# Reading an Interface: Nanobody Variants Against ParE

The target is the plasmid stabilization system protein ParE from the Chryseobacterium group, the toxin half of a toxin–antitoxin pair. The binder is a nanobody, which meets its target through three loops, CDR1, CDR2 and CDR3. Both the structures and the verdicts here are computed, each verdict being a prediction that rests on a modelled interface, not a laboratory measurement.

Target sequence: MKKVEWTLRAKKEFDNTFNYWINHNKSDIYSQKLLDETLRKVNLIAENPLVGEVVFRNSRRVLVLENFSVVYRPTKNIIKINAFFDNRRDPKAL

Starting design: QVQLVESGGGLVQPGRSLRLSCAASGYTGIIYSMAWYRQAPGKQRELVASILVFGGTDYADSVKGRFTISRDNGKNTVYLQMNSLKPEDTAVYYCNVGYNRYWGQGTQVTVSS

The two are predicted to dock like this:
């Protein structure tokens, strides 16, 4: 099971999304669900680095809650989480 | 049903250290953001330090280099290591999770000769 590192970009993108849904819903229930599912998928990636669909060269993607993408790159030693975005709002962020 | 319990406050001399702890119980799932705030008499509550599940931290300018926030995700516990304490650090310190959603009762820190 490989170690996972989040890039600064991916952390910021997740944080912005998390806070967006809190403000939109006036509740953290959906944002908590998003976090829990994201981390479950990241753990799946750590156990099975090739599980995500290839989107460009060595970059892969898994979906979270149907509409969010986690983009990552497996390396020899680590899994690098490079982006997190809402497919409906940023479909070309790769 | 979420309860936050702070501990580790007390009376100390200037230049000494304290370590605050806050354990969250009744929270299901992973806590995204944990933070310490403080409020001195007659002042507004201010952020002291925050830490995200991914490890990112933020500190008030007045505590940078002296205070260190950390978390134990397995225990849903956040810590504040406070070194080189000054009288200006005297306040009630509050634990916060969920971006201001849940608050502890507070623990008093008094720095005095």
């Amino acid at each position: 099971m490989k170690k996972v590192e989040w890039t600064l970009r991916a952390k910021k993108e997740f944080d912005n999304t998390f806070n967006y849904w809190i403000n939109h819903n006036k509740s953290d229930i959906y944002s908590q669900k998003l976090l829990d599912e994201t981390l479950r998928k990241v753990n799946l990636i750590a156990e099975n680095p090739l599980v995500g669909e290839v989107v460009f060269r060595n970059s892969r993607r898994v979906l979270v809650l149907e509409n969010f993408s986690v983009v990552y790159r497996p390396t020899k030693n680590i899994i690098k989480i490079n982006a997190f975005f809402d497919n409906r709002r940023d479909p070309k962020a790769l | 049903q979420v309860q936050l319990v702070e501990s580790g406050g007390g009376l100390v001399q200037p230049g000494r250290s304290l370590r605050l702890s806050c354990a969250a119980s009744g929270y299901t799932g992973i806590i995204y953001s944990m933070a310490w705030y403080r409020q001195a008499p007659g002042k507004q509550r201010e952020l002291v330090a925050s830490i995200l599940v991914f490890g990112g931290t933020d500190y008030a300018d007045s505590v940078k280099g002296r205070f260190t926030i950390s978390r134990d995700n397995g225990k849903n516990t956040v810590y504040l290591q406070m070194n080189s304490l000054k009288p200006e650090d005297t306040a009630v310190y509050y634990c916060n999770v969920g971006y201001n959603r849940y608050w502890g009762q507070g623990t008093q820190v008094t720095v005095s000769s």

Residues are numbered sequentially along each chain. In its modelled pose, the starting design sits mainly on the target's helices. From CDR1, binder Y27 hydrogen-bonds to target Q32, I30 reaches Q32 through its backbone and lies against L39, and Y32 rests among F14, D15, F18 and L35, with a hydrogen bond to D15. From CDR2, F54 nestles against W6, K11, F14 and L39. From CDR3, Y99 covers F18 and I22, while R101 forms a salt bridge with D28.

Each variant below is compared with the parent, meaning the best design so far. A variant that scores higher becomes the next parent.

## 1. G56S + G98R

What happens when two glycines, one in CDR2 and one in CDR3, both gain side chains?

Result: The variant scores above the parent, so both changes are carried forward. Neither glycine has a steady target contact. S56 now lightly touches target D15, while R98 forms a salt bridge with D28. Positive arginine facing negative aspartate is a plausible source of the gain, but the two changes are not separated here.

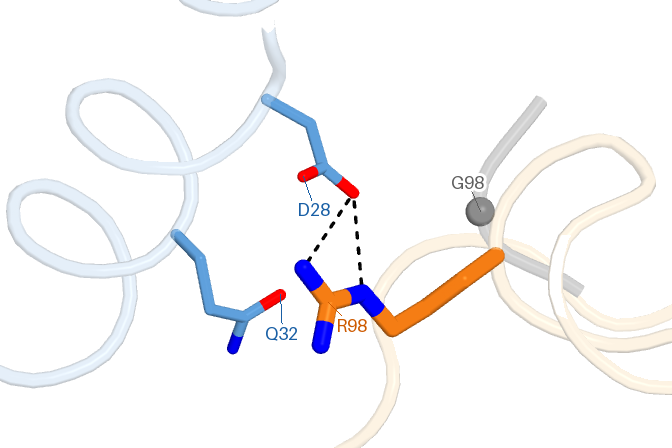
G98R in close-up, with target D28 and Q32 in blue, the old side chain in gray and the new one in orange. Only one of the repeated predictions is pictured each time, with dashes for its possible hydrogen bonds; some don't hold up in repeat predictions, and the text doesn't count them.

## 2. S33Y + M34A

In CDR1, what if S33 becomes a large aromatic while its neighbour M34 shrinks to alanine?

Result: This pair is predicted to stabilize the complex by a large margin, and the variant becomes the parent. Y33 now covers target I22, which S33 did not reach; position 34 has no steady contact before or after. The whole pose also shifts: F54 gains a backbone hydrogen bond to D15 and L52 meets N19, while Y32 gives up its hydrogen bond to D15. Added aromatic surface over I22 may help, though the credit cannot be divided.

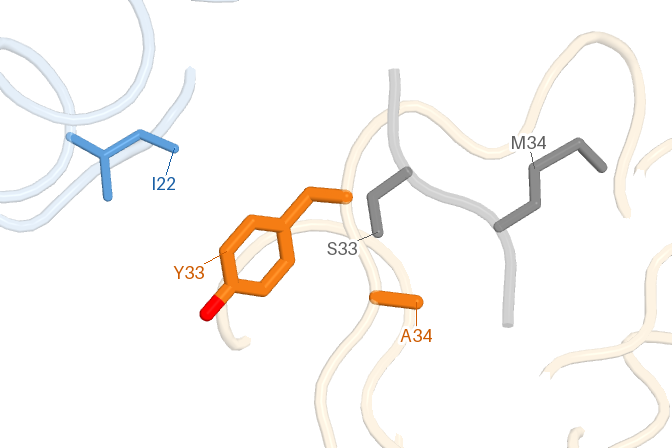
S33Y and M34A in close-up, with target I22.

## 3. S56M

Does CDR2 position 56 prefer a long, greasy side chain to a small polar one?

Result: The calculation finds essentially no difference, and the parent stays. S56 contacts target D15 through both a backbone and a side-chain hydrogen bond. M56 keeps the backbone bond, loses the other, and spreads over D15, N16 and N19. Wider contact may simply offset the lost polar one.

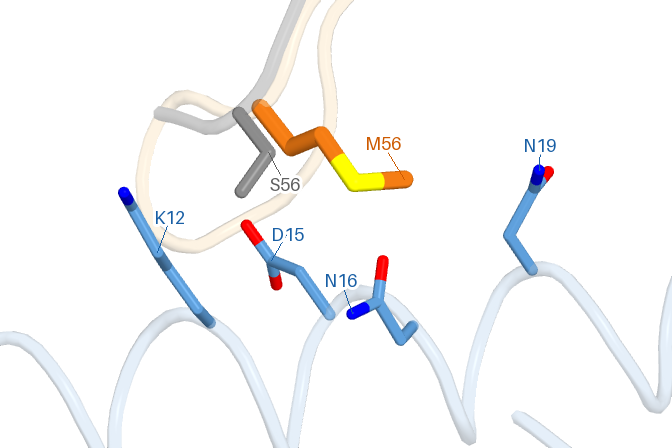
S56M in close-up, with target K12, D15, N16 and N19.

## 4. Y99M

Can a flexible, unbranched side chain stand in for the tyrosine at CDR3 position 99?

Result: The change is predicted to destabilize the complex severely, so the parent is kept. Y99 lies across target I22, K26, S27 and D28, and its backbone hydrogen-bonds to D28. M99 retains only the contact with I22. A likely reason is that methionine lacks the broad, flat ring that covers this mixed patch.

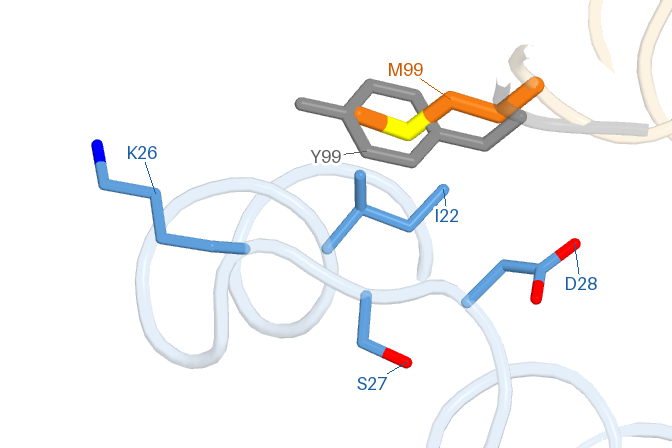
Y99M in close-up, with target I22, K26, S27 and D28.

## 5. Y33F + F54K

What if Y33 in CDR1 loses its hydroxyl while F54 in CDR2 becomes a charged lysine?

Result: Together these changes are strongly disfavored by the calculation, and the parent remains. In it, Y33 touches target I22, and F54 sits against W6, K11, F14 and D15 with a backbone hydrogen bond to D15. The variant's own pose is too uncertain to read new contacts from. Lysine would bring positive charge to a site containing K11 and greasy W6 and F14, a plausible problem, but the pair does not isolate it.

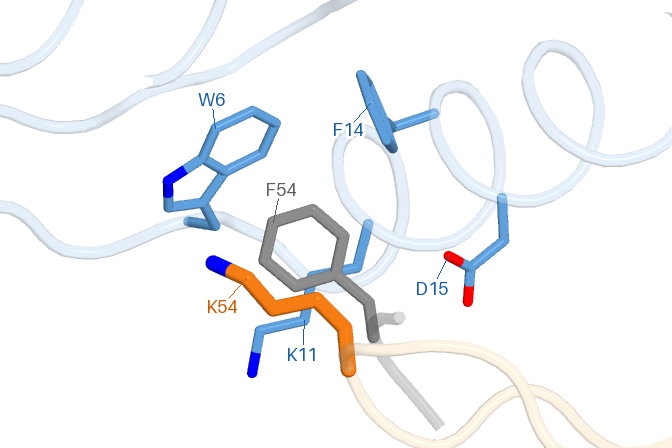
F54K laid onto the parent's pose, with target W6, K11, F14 and D15.

## 6. F54I

Is it enough for position 54 to be greasy, or does the ring matter?

Result: Computed to be highly unfavorable, F54I is not carried forward. The parent's F54 fills the space by target W6, K11, F14 and D15 and makes its backbone bond to D15. No reliable placement emerges for I54, so its contacts stay unknown. As a single change, though, it suggests that greasiness alone is not sufficient, perhaps because isoleucine is smaller and has no aromatic ring.

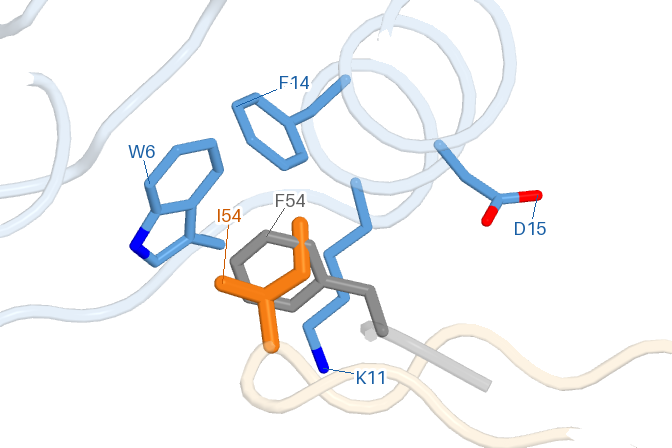
F54I in close-up, with target W6, K11, F14 and D15.

## 7. F54I + Y99Q

How does the complex respond when CDR2 and CDR3 each trade an aromatic for a non-aromatic residue?

Result: The variant scores far below the parent, which stays in place. Two contact areas are altered at once: F54's, around target W6, K11, F14 and D15, and Y99's, around I22, K26, S27 and D28. The model settles on no trustworthy position for either replacement. F54I is already very harmful alone, so this result says little about Y99Q itself.

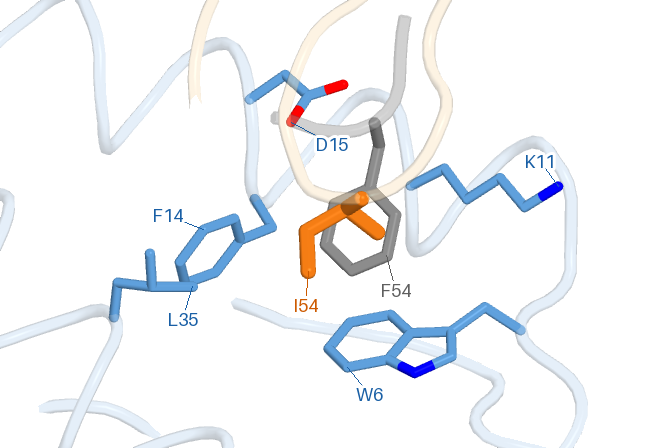
F54I in close-up, with target W6, K11, F14, D15 and L35.

## 8. Y33R + S56Y

What if CDR1 gains a positive charge at 33 while CDR2 gains an aromatic at 56?

Result: On balance the pair is predicted to be harmless, neither better nor worse, and the parent stands. R33 only grazes target I22, where Y33 had fuller contact. Y56 keeps the backbone bond to D15, adds a side-chain hydrogen bond to the backbone of L8, and lies over K11, K12 and D15. Elsewhere, Y99 loses its backbone bond to D28. New contacts at 56 may compensate for losses, but the pair cannot prove it.

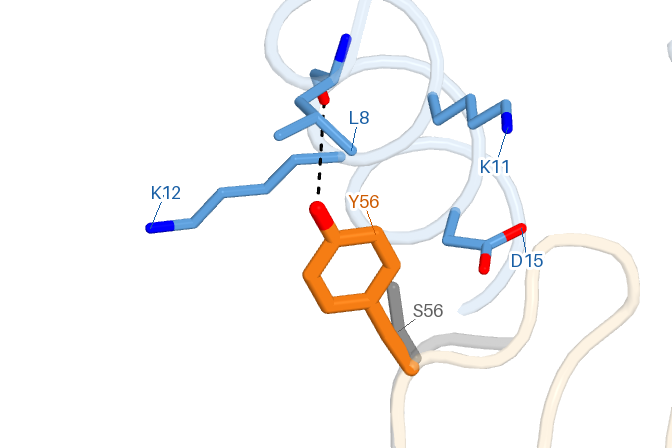
S56Y in close-up, with target L8, K11, K12 and D15.

## 9. Y32I + R98N

Can CDR1 do without the aromatic at 32 while CDR3 does without the charge at 98?

Result: No; the calculation puts this variant far below the parent, which is retained. Y32 had rested on target Q32 and L35, whereas I32 moves to F18. R98 had a salt bridge with D28, and N98 manages only a glancing touch there. The pose shifts too, and Y99 loses its backbone bond to D28. Losing a charge pair is a reasonable suspect, but Y32I may contribute.

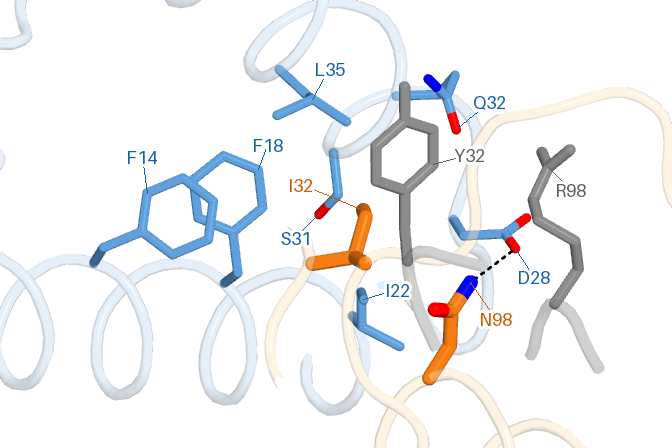
Y32I and R98N in close-up, with target F14, F18, I22, D28, S31, Q32 and L35.

## 10. F54N

What does a small, polar, uncharged side chain do at CDR2 position 54?

Result: F54N is predicted to be very harmful, and the parent keeps its phenylalanine. That residue lies against target W6, K11, F14 and D15, with a backbone bond to D15. The modelled position of N54 is not dependable, so no replacement contacts can be claimed. Asparagine offers little greasy surface to W6 and F14, which probably costs binding in the model.

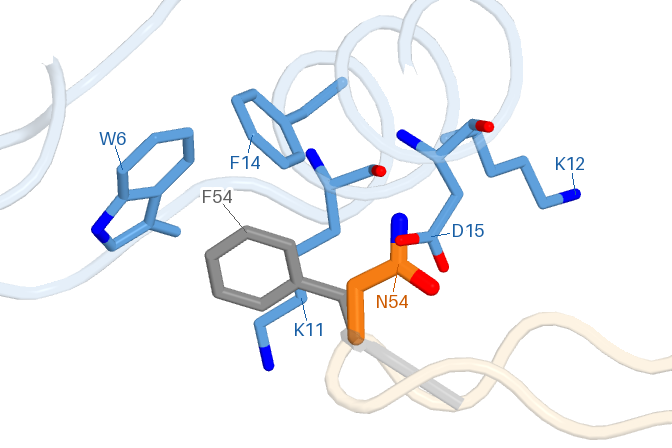
F54N laid onto the parent's pose, with target W6, K11, K12, F14 and D15.

## 11. Y99V

Would a compact, branched side chain serve at CDR3 position 99?

Result: The variant scores below the parent, a plain drop rather than a collapse, so Y99 stays. V99 still touches target I22 and D28 and keeps the backbone bond to D28, but it no longer reaches K26 or S27. Valine's smaller size fits that loss of coverage.

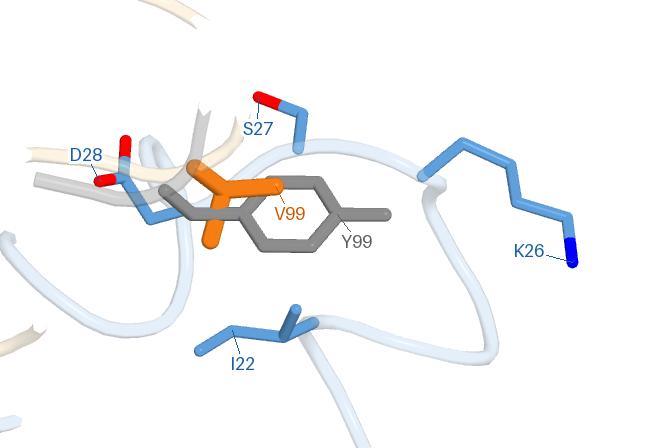
Y99V in close-up, with target I22, K26, S27 and D28.

## 12. L52W + V53A

In the middle of CDR2, what if one side chain grows and its neighbour shrinks?

Result: The combination is computed to be strongly unfavorable, and the parent is unchanged. Contacts look surprisingly intact: W52 still meets target D15 and N19, and A53 touches F14 and F18 while keeping its backbone bond to D15. Around them, F54 turns toward L35 and L39 and leaves D15, and G55 loses a backbone bond to D15. Altered bulk may disturb the loop, but the contacts do not settle the cause or separate the changes.

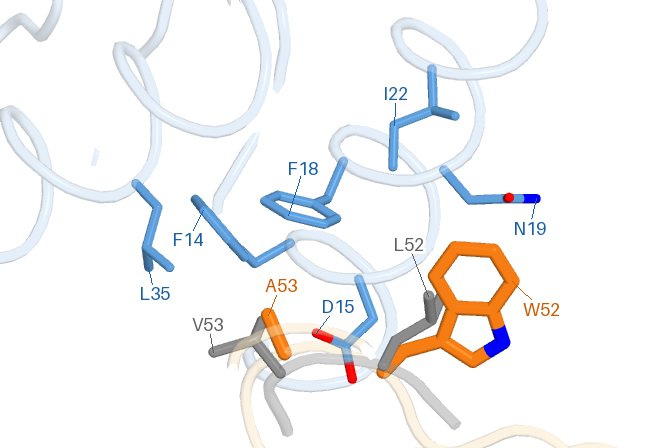
L52W and V53A in close-up, with target F14, D15, F18, N19, I22 and L35.

## 13. G29R

What does an arginine do in place of glycine at CDR1 position 29?

Result: G29R is favored by the calculation, and the variant becomes the new parent. G29 had no steady contact with the target. R29 forms a salt bridge with target D36, a helix residue, so opposite charges now meet where the binder previously offered nothing. As a single change, the predicted gain belongs to G29R.

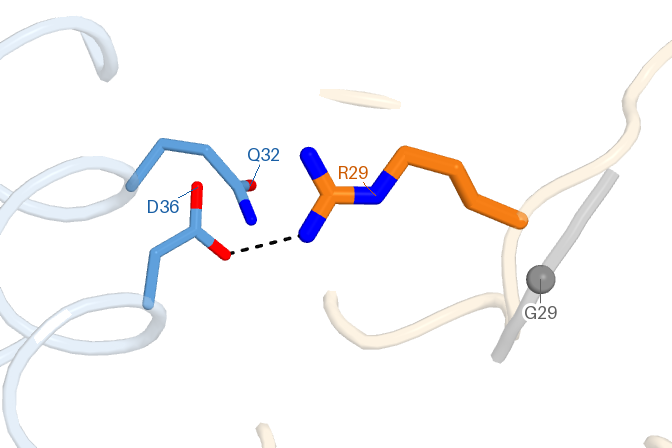
G29R in close-up, with target Q32 and D36.

## 14. R98Q

If R98 in CDR3 keeps a polar side chain but loses its charge, does the interface hold?

Result: The variant is predicted to be less stable than the parent, so R98 remains. R98 lies on target D28 and forms a salt bridge with it; Q98 scarcely meets it. R101 picks up a salt bridge with D28, yet the score still falls. Y33 also leaves I22, and V53 loses its backbone bond to D15. The missing charge at 98 is the likeliest cause.

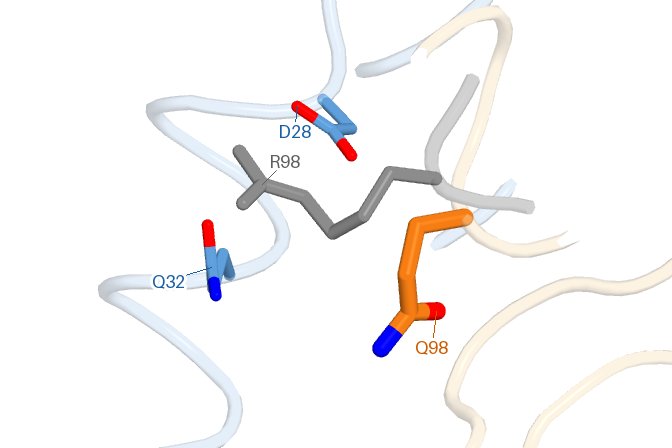
R98Q in close-up, with target D28 and Q32.

## 15. Y99F

Does the hydroxyl of Y99 matter, or only its ring?

Result: Removing the hydroxyl is computed to be neutral, and the parent stays as it is. F99 keeps every listed contact: target I22, K26, S27 and D28, plus the backbone bond to D28. The ring appears to be the important part.

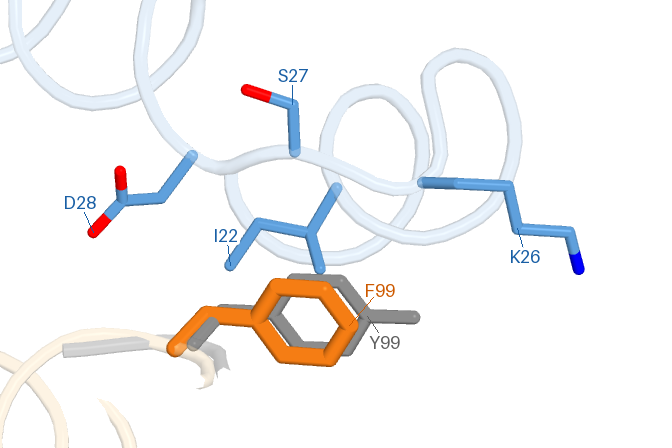
Y99F in close-up, with target I22, K26, S27 and D28.

## 16. Y32D

Can CDR1 position 32 accept a small, negatively charged residue?

Result: The variant scores level with the parent, which is kept. Y32 touches target L35; D32 touches F18 and L35 and hydrogen-bonds to Q32. R29 also gains a hydrogen bond to Q32, while Y33 leaves I22 and V53 loses its backbone bond to D15. Those same losses accompany R98Q, so they need not lower the score by themselves. New polar contacts may balance them here.

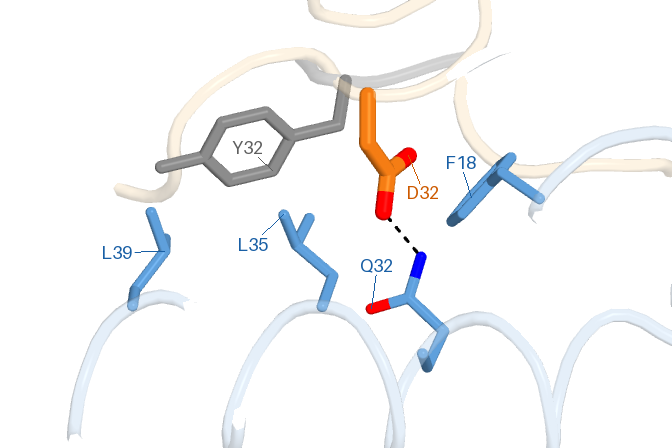
Y32D in close-up, with target F18, Q32, L35 and L39.

## 17. L52Q + Y99F

What if CDR2 position 52 turns polar while Y99 gives up its hydroxyl?

Result: The pair is predicted to be highly destabilizing, and the parent holds. Yet Q52 keeps L52's contacts with target D15 and N19 and even adds a hydrogen bond to N19, while F99 retains all of Y99's contacts. Since Y99F alone is neutral, suspicion falls on L52Q, but the contacts do not show why.

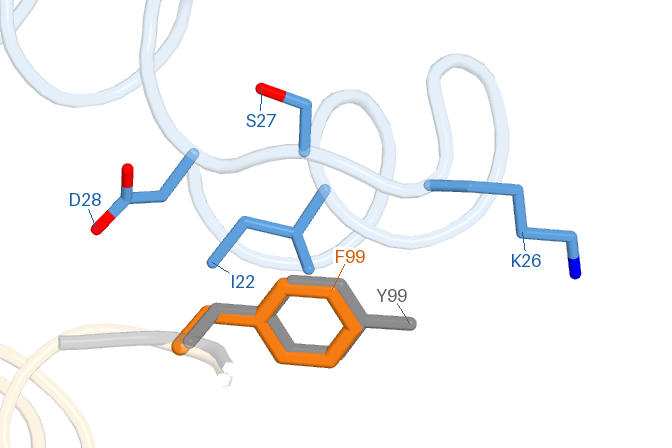
Y99F in close-up, with target I22, K26, S27 and D28.

## 18. F54L + R98Y

Can leucine replace F54 while tyrosine replaces R98?

Result: This variant falls far below the parent, and neither change is kept. L54 retains the contacts with target W6, K11, F14 and D15, including the backbone bond to D15. Y98 has no steady contact, so the salt bridge with D28 is gone from that position. The pose shifts, and R29 turns to D28 instead. Losing the charge at 98 probably hurts, but leucine's share is unresolved.

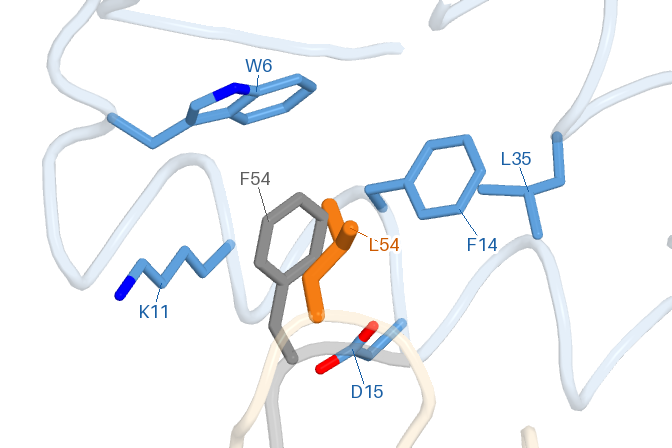
F54L in close-up, with target W6, K11, F14, D15 and L35.

## The overall best design

The best design is the parent from trial 13, carrying G29R, S33Y, M34A, G56S and G98R. It is predicted to be far better than the starting design, with a confidently modelled interface.

Final design: QVQLVESGGGLVQPGRSLRLSCAASGYTRIIYYAAWYRQAPGKQRELVASILVFGSTDYADSVKGRFTISRDNGKNTVYLQMNSLKPEDTAVYYCNVRYNRYWGQGTQVTVSS

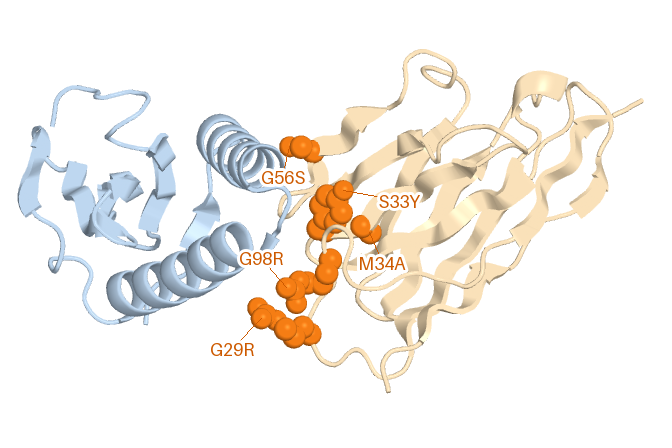
The whole final complex, with the target in pale blue, the binder in pale orange, and side chains that differ from the start as orange spheres.

## What this target wants from a binder

The predictions favor aromatic residues at two positions. At 54, phenylalanine sits beside target W6, K11, F14 and D15; isoleucine and asparagine each fail badly alone, and leucine fails in a pair despite keeping the contacts. At 99, tyrosine and phenylalanine are interchangeable over I22, K26, S27 and D28, whereas valine is worse and methionine much worse.

They also favor positive charge facing the target's acidic helix residues. R29 pairs with D36 and R98 with D28. Swapping R98 for neutral glutamine costs score, even when R101 takes up D28.

Other positions call for more caution. Y33 arrives with a large gain, but alongside M34A, and Y33R is harmless when paired with S56Y. Leucine at 52 and valine at 53 are sensible to keep, since both pairs that alter this stretch do badly, though neither residue is tested alone. Position 56 looks tolerant: serine and methionine score alike, and tyrosine is acceptable in its pair. Position 32 accepts aspartate, while isoleucine there remains unresolved.

So the predictions favor keeping the rings at 54 and 99 and the positive charges at 29 and 98, and avoiding small, polar or non-aromatic replacements at 54. They also advise against judging a change by its contact list alone: several variants here keep most of their contacts and still score far lower.